# Tuning a nanobody against a DUF6894 protein

The target, a DUF6894 domain-containing protein from a Sphingomonadales bacterium: MPVYHFHVVDEGTMSTPEVCEFANLSVARAEAVRLFGGLVRDRPNIRHDDELCVRVTDDCGLALFDLTLIVTEAPVLRAPIQPIA

The starting binder, a nanobody of 125 residues: DVQLVESGGGSVQAGGSLRLSCAASGKTSSFNYMGWFRQAPGKEREGVAAGSTLDGSTYYADSVKGRFTVSLDNAENTVYLQMNSLKPEDTALYYCAAARLGSDLWRKGRNWKYWGQGTQVTVSS

A model of the two together, with the target as the first chain:
Amino acid sequence: MPVYHFHVVDEGTMSTPEVCEFANLSVARAEAVRLFGGLVRDRPNIRHDDELCVRVTDDCGLALFDLTLIVTEAPVLRAPIQPIA
Amino acid sequence: DVQLVESGGGSVQAGGSLRLSCAASGKTSSFNYMGWFRQAPGKEREGVAAGSTLDGSTYYADSVKGRFTVSLDNAENTVYLQMNSLKPEDTALYYCAAARLGSDLWRKGRNWKYWGQGTQVTVSS
Repeated sequence: MPVYHFHVVDEGTMSTPEVCEFANLSVARAEAVRLFGGLVRDRPNIRHDDELCVRVTDDCGLALFDLTLIVTEAPVLRAPIQPIA
Repeated sequence: DVQLVESGGGSVQAGGSLRLSCAASGKTSSFNYMGWFRQAPGKEREGVAAGSTLDGSTYYADSVKGRFTVSLDNAENTVYLQMNSLKPEDTALYYCAAARLGSDLWRKGRNWKYWGQGTQVTVSS
């Protein structure tokens, strides 16, 4: 069975990849989406600058696809901009 | 760093019932699957029952369907196995397991990366 590597980047820290076997890329993608969904669900305090990514490669390191959470808040919801001196 | 702790194993006569529980602790609480595997003496480890934390789907080996019930408590990261109508053939070391990624081969435990130490279930005739 084909082997896939699942890398999780959470708050700037990349975990050791999980190495899994799936019948094909379509199955691996579905499981990556489910993995990503669970990670998002478990983050009830998602912040505007949080970074969460699931990167999937084959056994040779070829990047197959990435799932990336990007949260952008309007500037008014951030700390006041310091005046330019 | 994840730790799975099983409890509830023991000895019972055929026709009896037992309830296993397993709590997961540690850094990650994002398991998408939790479940139970067993290994009898001289046999390969096999999947017994599992559940998805995302949609509540449950899966059973044919040999236990109708007799065993898996349930999950996502708030406590805990999985339970209610075992009814126990048979001597159910005698085995039962392992709690968890996974972040599922597999169409779940019964063999492939891709399941987190395992407990096991709890013995013995069913006497």

The site combines a target helix, carrying E31, R34, L35 and R41, with neighboring strands that carry F6 and E18 through E21. At the start, the binder's CDR1 and CDR2 loops met the helix, while CDR3 spanned helix and strands. Residues are numbered sequentially along each chain, without an antibody numbering scheme. Every structure and binding outcome here was computed, not measured.

## CDR3 and its flanking loops

Trial 1 combined L54->Q and L101->R and was predicted to bind far worse than the starting design. No reliable pose emerged. The binder's L54 had rested against target R34, and L101 had sat among target F6, E18, C20, E31 and L35. That partly greasy pocket may suit arginine poorly, though either mutation could be responsible.

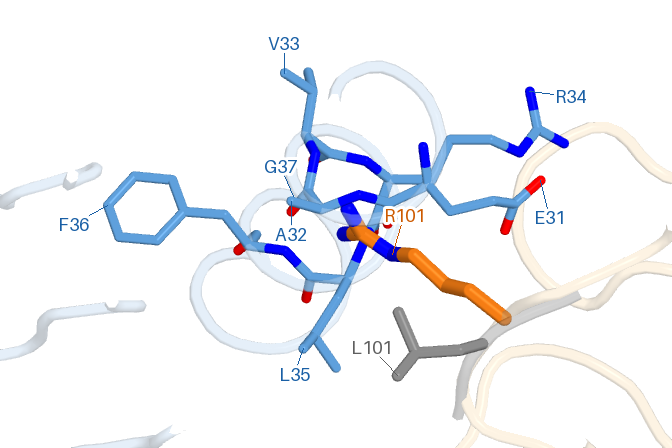
L101->R overlaid on the earlier pose near target E31, R34 and L35, with the old side chain gray, the new one orange and target residues blue. In every panel, a dashed line is a polar contact in that particular model; the text follows the consensus of the predictions, so the two can differ.

Trial 2 made S30->V, G102->P, D104->I and N111->S, and ranked far lower, again without a trustworthy pose. The binder's G102 had hydrogen-bonded through its backbone to target E31, and N111 to the backbone of target E21. Proline has no backbone NH to donate, making it a plausible culprit among the four.

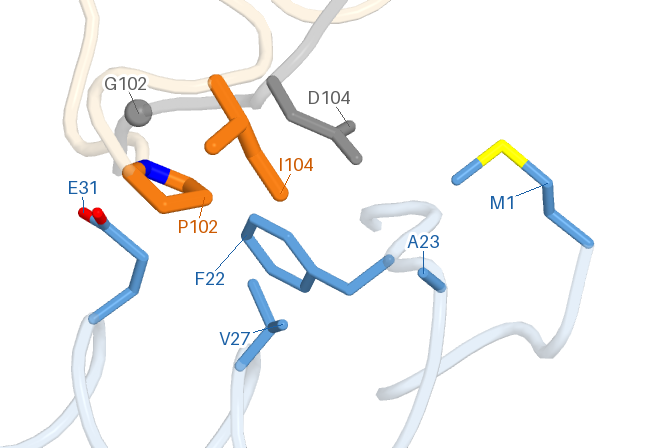
D104->I and G102->P overlaid on the earlier pose, near target M1, F22, A23 and E31.

Trial 3 paired G102->N with D104->S and was favored by the calculation, becoming the running best. The binder's N102 kept the backbone bond to target E31. Where D104 had only grazed the target, S104 nestled against M1 and F22 and hydrogen-bonded to the backbone of E21 and A23. A small, neutral residue may fit this strand edge more closely, although the two mutations were not separated.

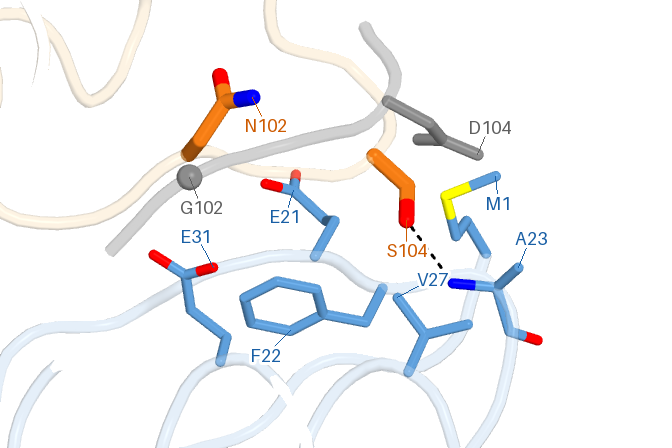
D104->S and G102->N beside target M1, E21, F22, A23 and E31.

In trial 4, N32->Y ranked lower than the running best. The binder's N32 had brushed target L35, whereas the tyrosine leaned on target R34 and the pose shifted. Binder K27 gained a salt bridge to target D10, but binder Y33 and L101 both lost hold of target E31, which may have outweighed the gain.

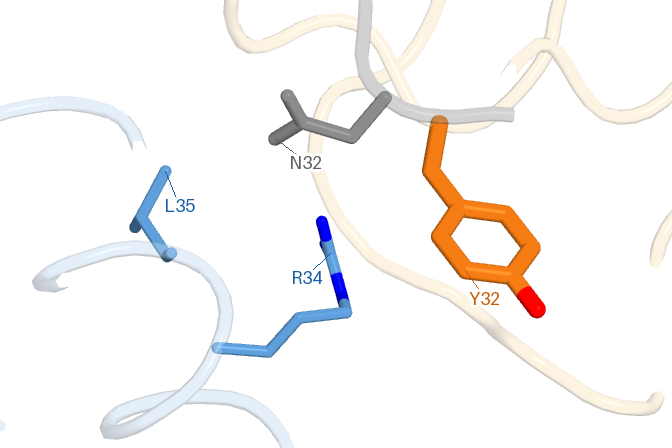
N32->Y beside target R34 and L35.

With N102->F, trial 5 was predicted to bind far better and became the running best. The binder's residue 102 made the same backbone bond to target E31, and its S104 added packing against target A23. The contacts do not explain so large a gain.

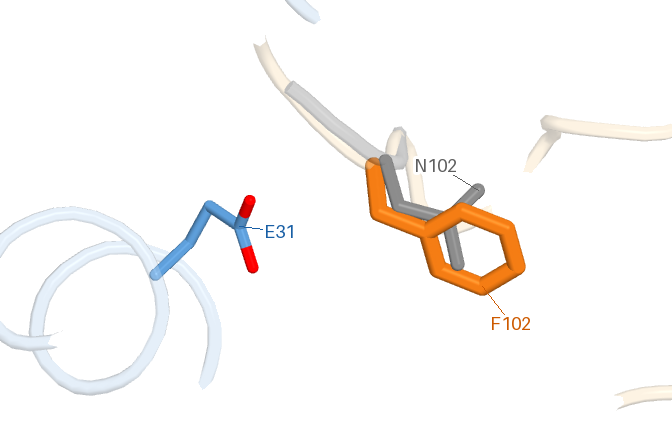
N102->F beside target E31.

## The pocket between helix and strands

Trial 6 shortened the binder's pocket residue with L101->V and was strongly disfavored. Valine still touched target F6, E18, C20 and E31 but no longer reached L35, and binder S104 lost its packing on target A23. In this setting, the extra reach of leucine seems to have mattered.

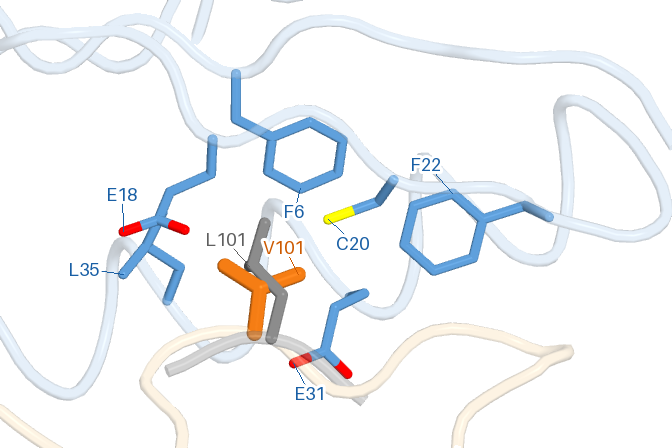
L101->V among target F6, E18, C20, E31 and L35.

Trial 7 brought together R100->F, L101->K, S103->F and N111->W, and ranked far lower. The model could not place it with confidence. These binder positions had engaged target L35, the pocket, E21 and C20, respectively. A charge in the pocket and three new aromatic rings offer several possible causes.

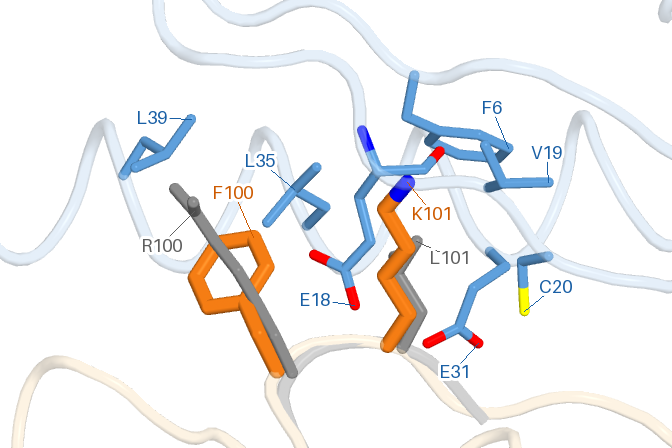
L101->K and R100->F overlaid on the earlier pose, near target F6, E18, C20 and L35.

S30->G, in trial 8, was predicted to bind worse. The binder's serine had made no lasting contact, and glycine only skimmed target L35, L39 and D42. Elsewhere, binder R100 gained a salt bridge to target E18, but L101 lost target L35 and Y33 stopped packing on target E31. Glycine's flexibility may have let the loops settle differently.

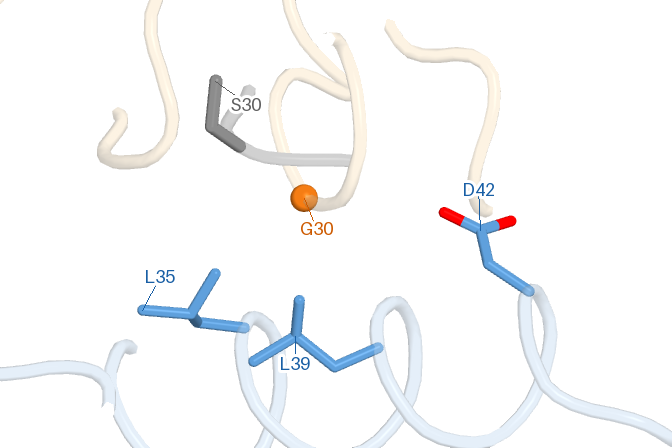
S30->G near target L35, L39 and D42, with the old binder overlaid on the new pose.

Trial 9 combined L54->E and L101->I, which the calculation strongly disfavored. Isoleucine touched the same pocket residues as leucine. The binder's E54 formed a salt bridge with target R41 but gave up leucine's packing on R34 and backbone bond to R41. An exposed salt bridge may be a poor trade, though isoleucine's different branching could also have hurt.

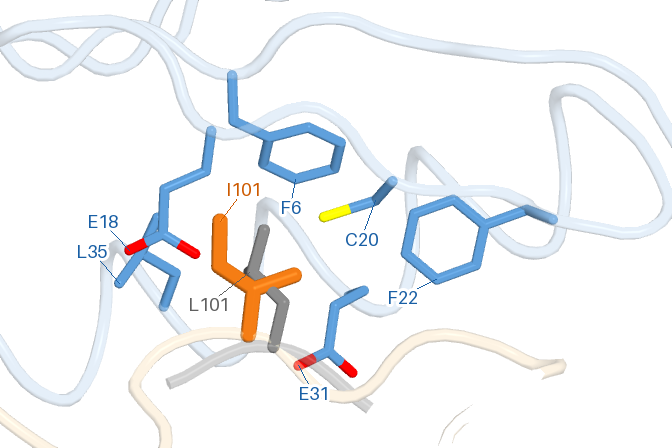
L101->I among target F6, E18, C20, E31 and L35.

Trial 10, with L54->G and S103->A, ranked far lower. The binder's G54 let go of target R34 and R41. Its A103 packed on target C20 but lacked serine's hydrogen bond to the backbone of E21, and neighboring S104 came away from target F22 and A23. Both ends of the interface lost contacts, so the cost cannot be assigned.

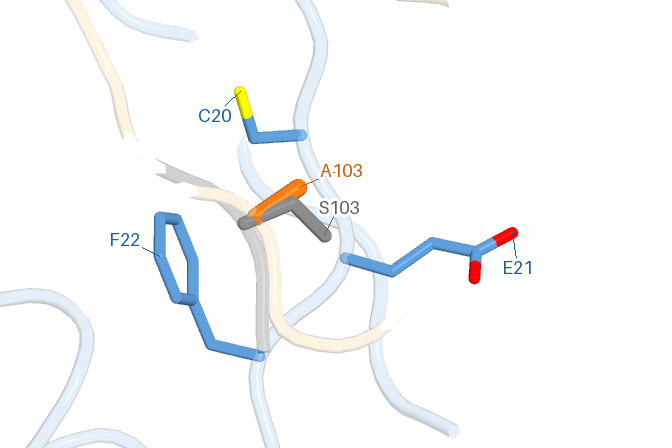
S103->A beside target C20, E21 and F22.

## Contacts around the pocket

Trial 11 introduced L54->W, F102->Y, L105->N and N111->K and was predicted to bind far worse, with no dependable pose. Among the binder contacts at stake were L105 against target M1 and E21, and N111 against target C20. A polar residue at 105 could weaken that packing, but no mutation was isolated.

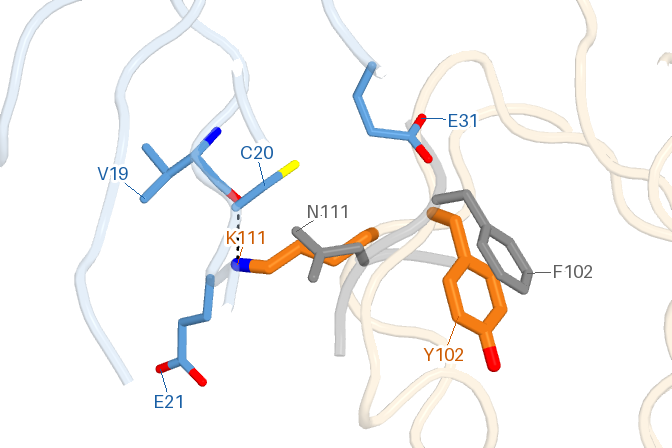
N111->K and F102->Y near target V19, C20, E21 and E31.

Y33->F, L54->F, L101->A and N111->H made up trial 12, which ranked far lower. Its placement was also uncertain. Phenylalanine lacks the hydroxyl that binder Y33 could offer target E31, and alanine would leave much of the pocket empty, so either might have contributed.

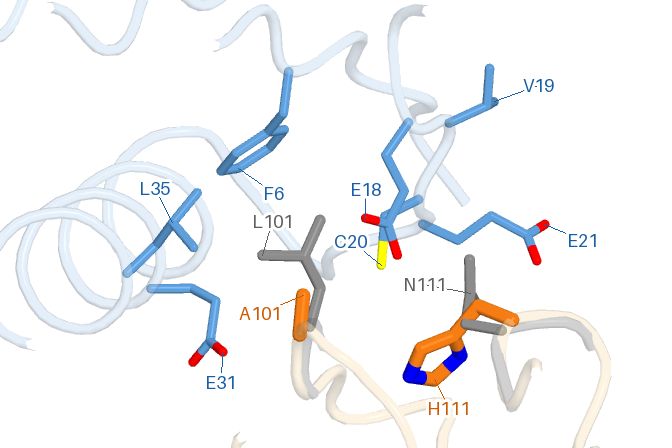
L101->A and N111->H overlaid on the earlier pose, near target F6, C20, E21 and E31.

Trial 13 combined S30->G, N32->Y, L101->V and S104->D and was predicted to bind better, becoming the running best. The binder's Y32, replacing an asparagine that had hardly touched the target, lay on L35 and G38 and hydrogen-bonded to D42 and the backbone of G38 and L39. Binder R100 gained packing on target V8, a hydrogen bond to S15 and a salt bridge to E18. Meanwhile, binder V101 lost target C20 and L35, and D104 gave up serine's contacts.

The first three mutations had each been disfavored alone, so their effects depended on context. Perhaps glycine gave the tyrosine room to lie along the helix, covering the L35 that valine could not reach.

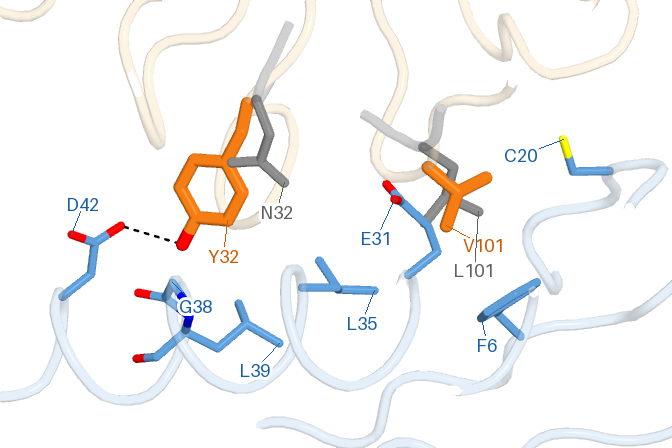
L101->V and N32->Y with target F6, E31, L35, G38, L39 and D42.

In trial 14, F102->Y ranked far below the new running best. The binder's tyrosine packed on target E31 but lost the backbone bond to it, and binder Y33 and V101 lost their E31 contacts too. New backbone bonds to target E18 apparently did not compensate. One added hydroxyl seems to have disturbed the whole arrangement around E31.

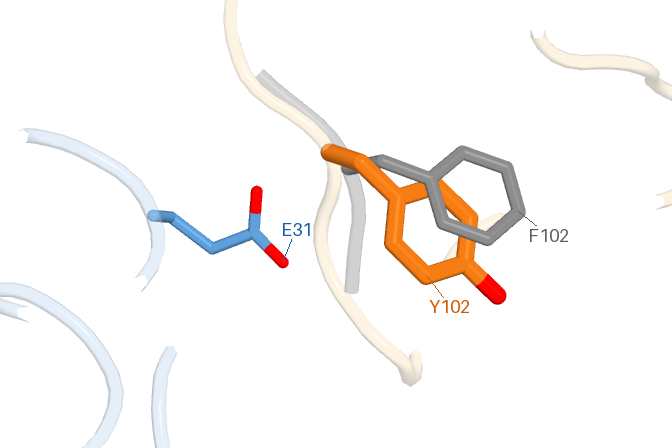
F102->Y beside target E31.

Trial 15 paired S29->K with V101->L and was disfavored. Leucine regained target C20 but not L35, while binder R100 lost target V8. The binder's K29, replacing a serine that made only glancing contact, formed a salt bridge with target D10 but sat near the positive R43. Either repulsion or a poorer pocket fit could explain the result.

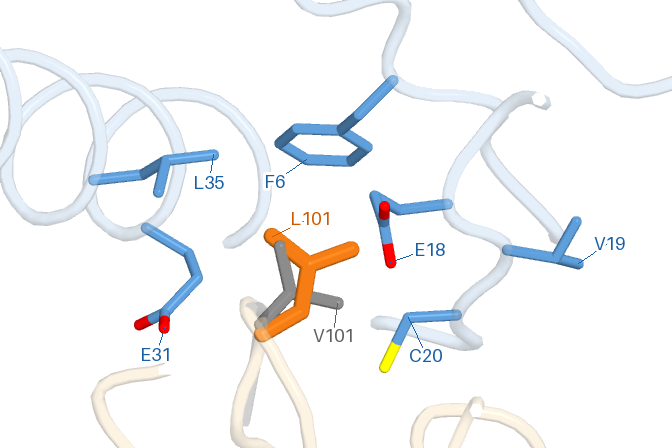
V101->L among target F6, E18, C20, E31 and L35.

## The acidic residues and the strand edge

Trial 16 made Y33->A, L54->P, R100->P and N111->D and was predicted to bind far worse. No convincing pose was found. The mutations removed the binder side chains that had bonded to target E31, S15 and E18, and the prolines may also have distorted their loops.

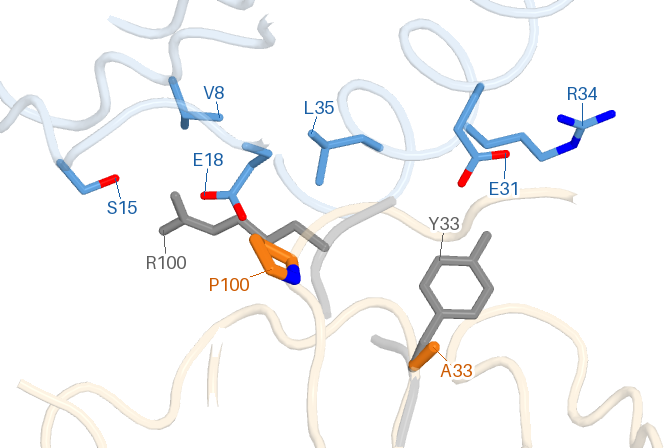
R100->P and Y33->A overlaid on the earlier pose, near target V8, S15, E18 and E31.

The calculation strongly disfavored trial 17, which combined S29->N, G30->D, V101->R and K113->L. Again the pose was unresolved. The binder's K113 had hydrogen-bonded to target T16 and formed a salt bridge with E18, which leucine's side chain cannot do. Arginine in the pocket was another possible cause.

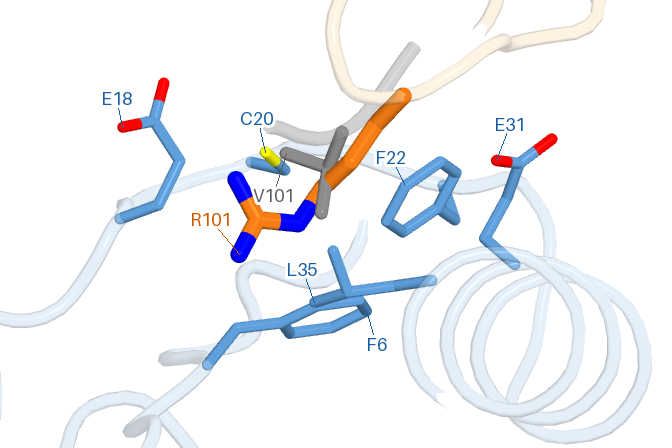
V101->R among target F6, E18, C20, E31 and L35.

Trial 18 changed only S103->L and ranked far lower. The binder's serine had rested against target F22, and leucine touched E21 as well. However, binder L105 lost target E21, and Y33 lost its hydrogen bond to target E31. The larger side chain probably pushed its neighbors out of place.

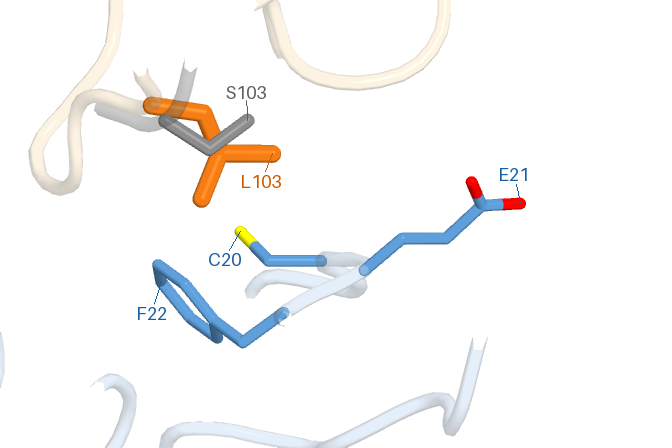
S103->L beside target C20, E21 and F22.

## What the target wants

The best design overall came from trial 13 and ranked far higher than the start, with a confidently predicted interface. Its net mutations were S30->G, N32->Y, L101->V and G102->F, position 104 having returned to aspartate.

Its sequence: DVQLVESGGGSVQAGGSLRLSCAASGKTSGFYYMGWFRQAPGKEREGVAAGSTLDGSTYYADSVKGRFTVSLDNAENTVYLQMNSLKPEDTALYYCAAARVFSDLWRKGRNWKYWGQGTQVTVSS

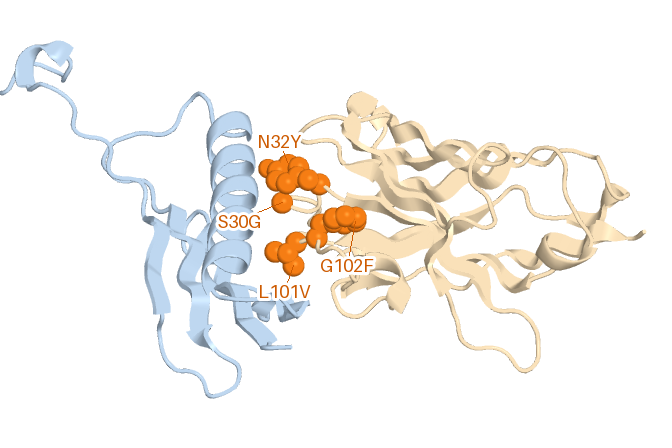
The final complex, with the target pale blue, the binder pale orange and side chains that differ from the start as orange spheres.

The predictions favor a binder that holds target E31 through the Y33 side chain and the backbone of residue 102, where phenylalanine did best. They favor an aliphatic residue at binder position 101, against target F6: leucine in the earlier designs, or valine alongside G30 and Y32. In that combination, the tyrosine covered target L35 and bonded to G38, L39 and D42.

Around this core, the favored design kept positive R100 and K113 at target E18, L54 against target R34, L105 against target M1 and E21, N111 against target C20, and a small S103 beside target F22. Most of these were changed only in groups, so their individual importance is less certain.

The calculations argue against tyrosine at binder position 102, leucine at 103, and changes that break the hydrogen bonds to target E31. Positive charges at 101 and prolines in the contact loops also look risky, though they appeared only alongside other mutations.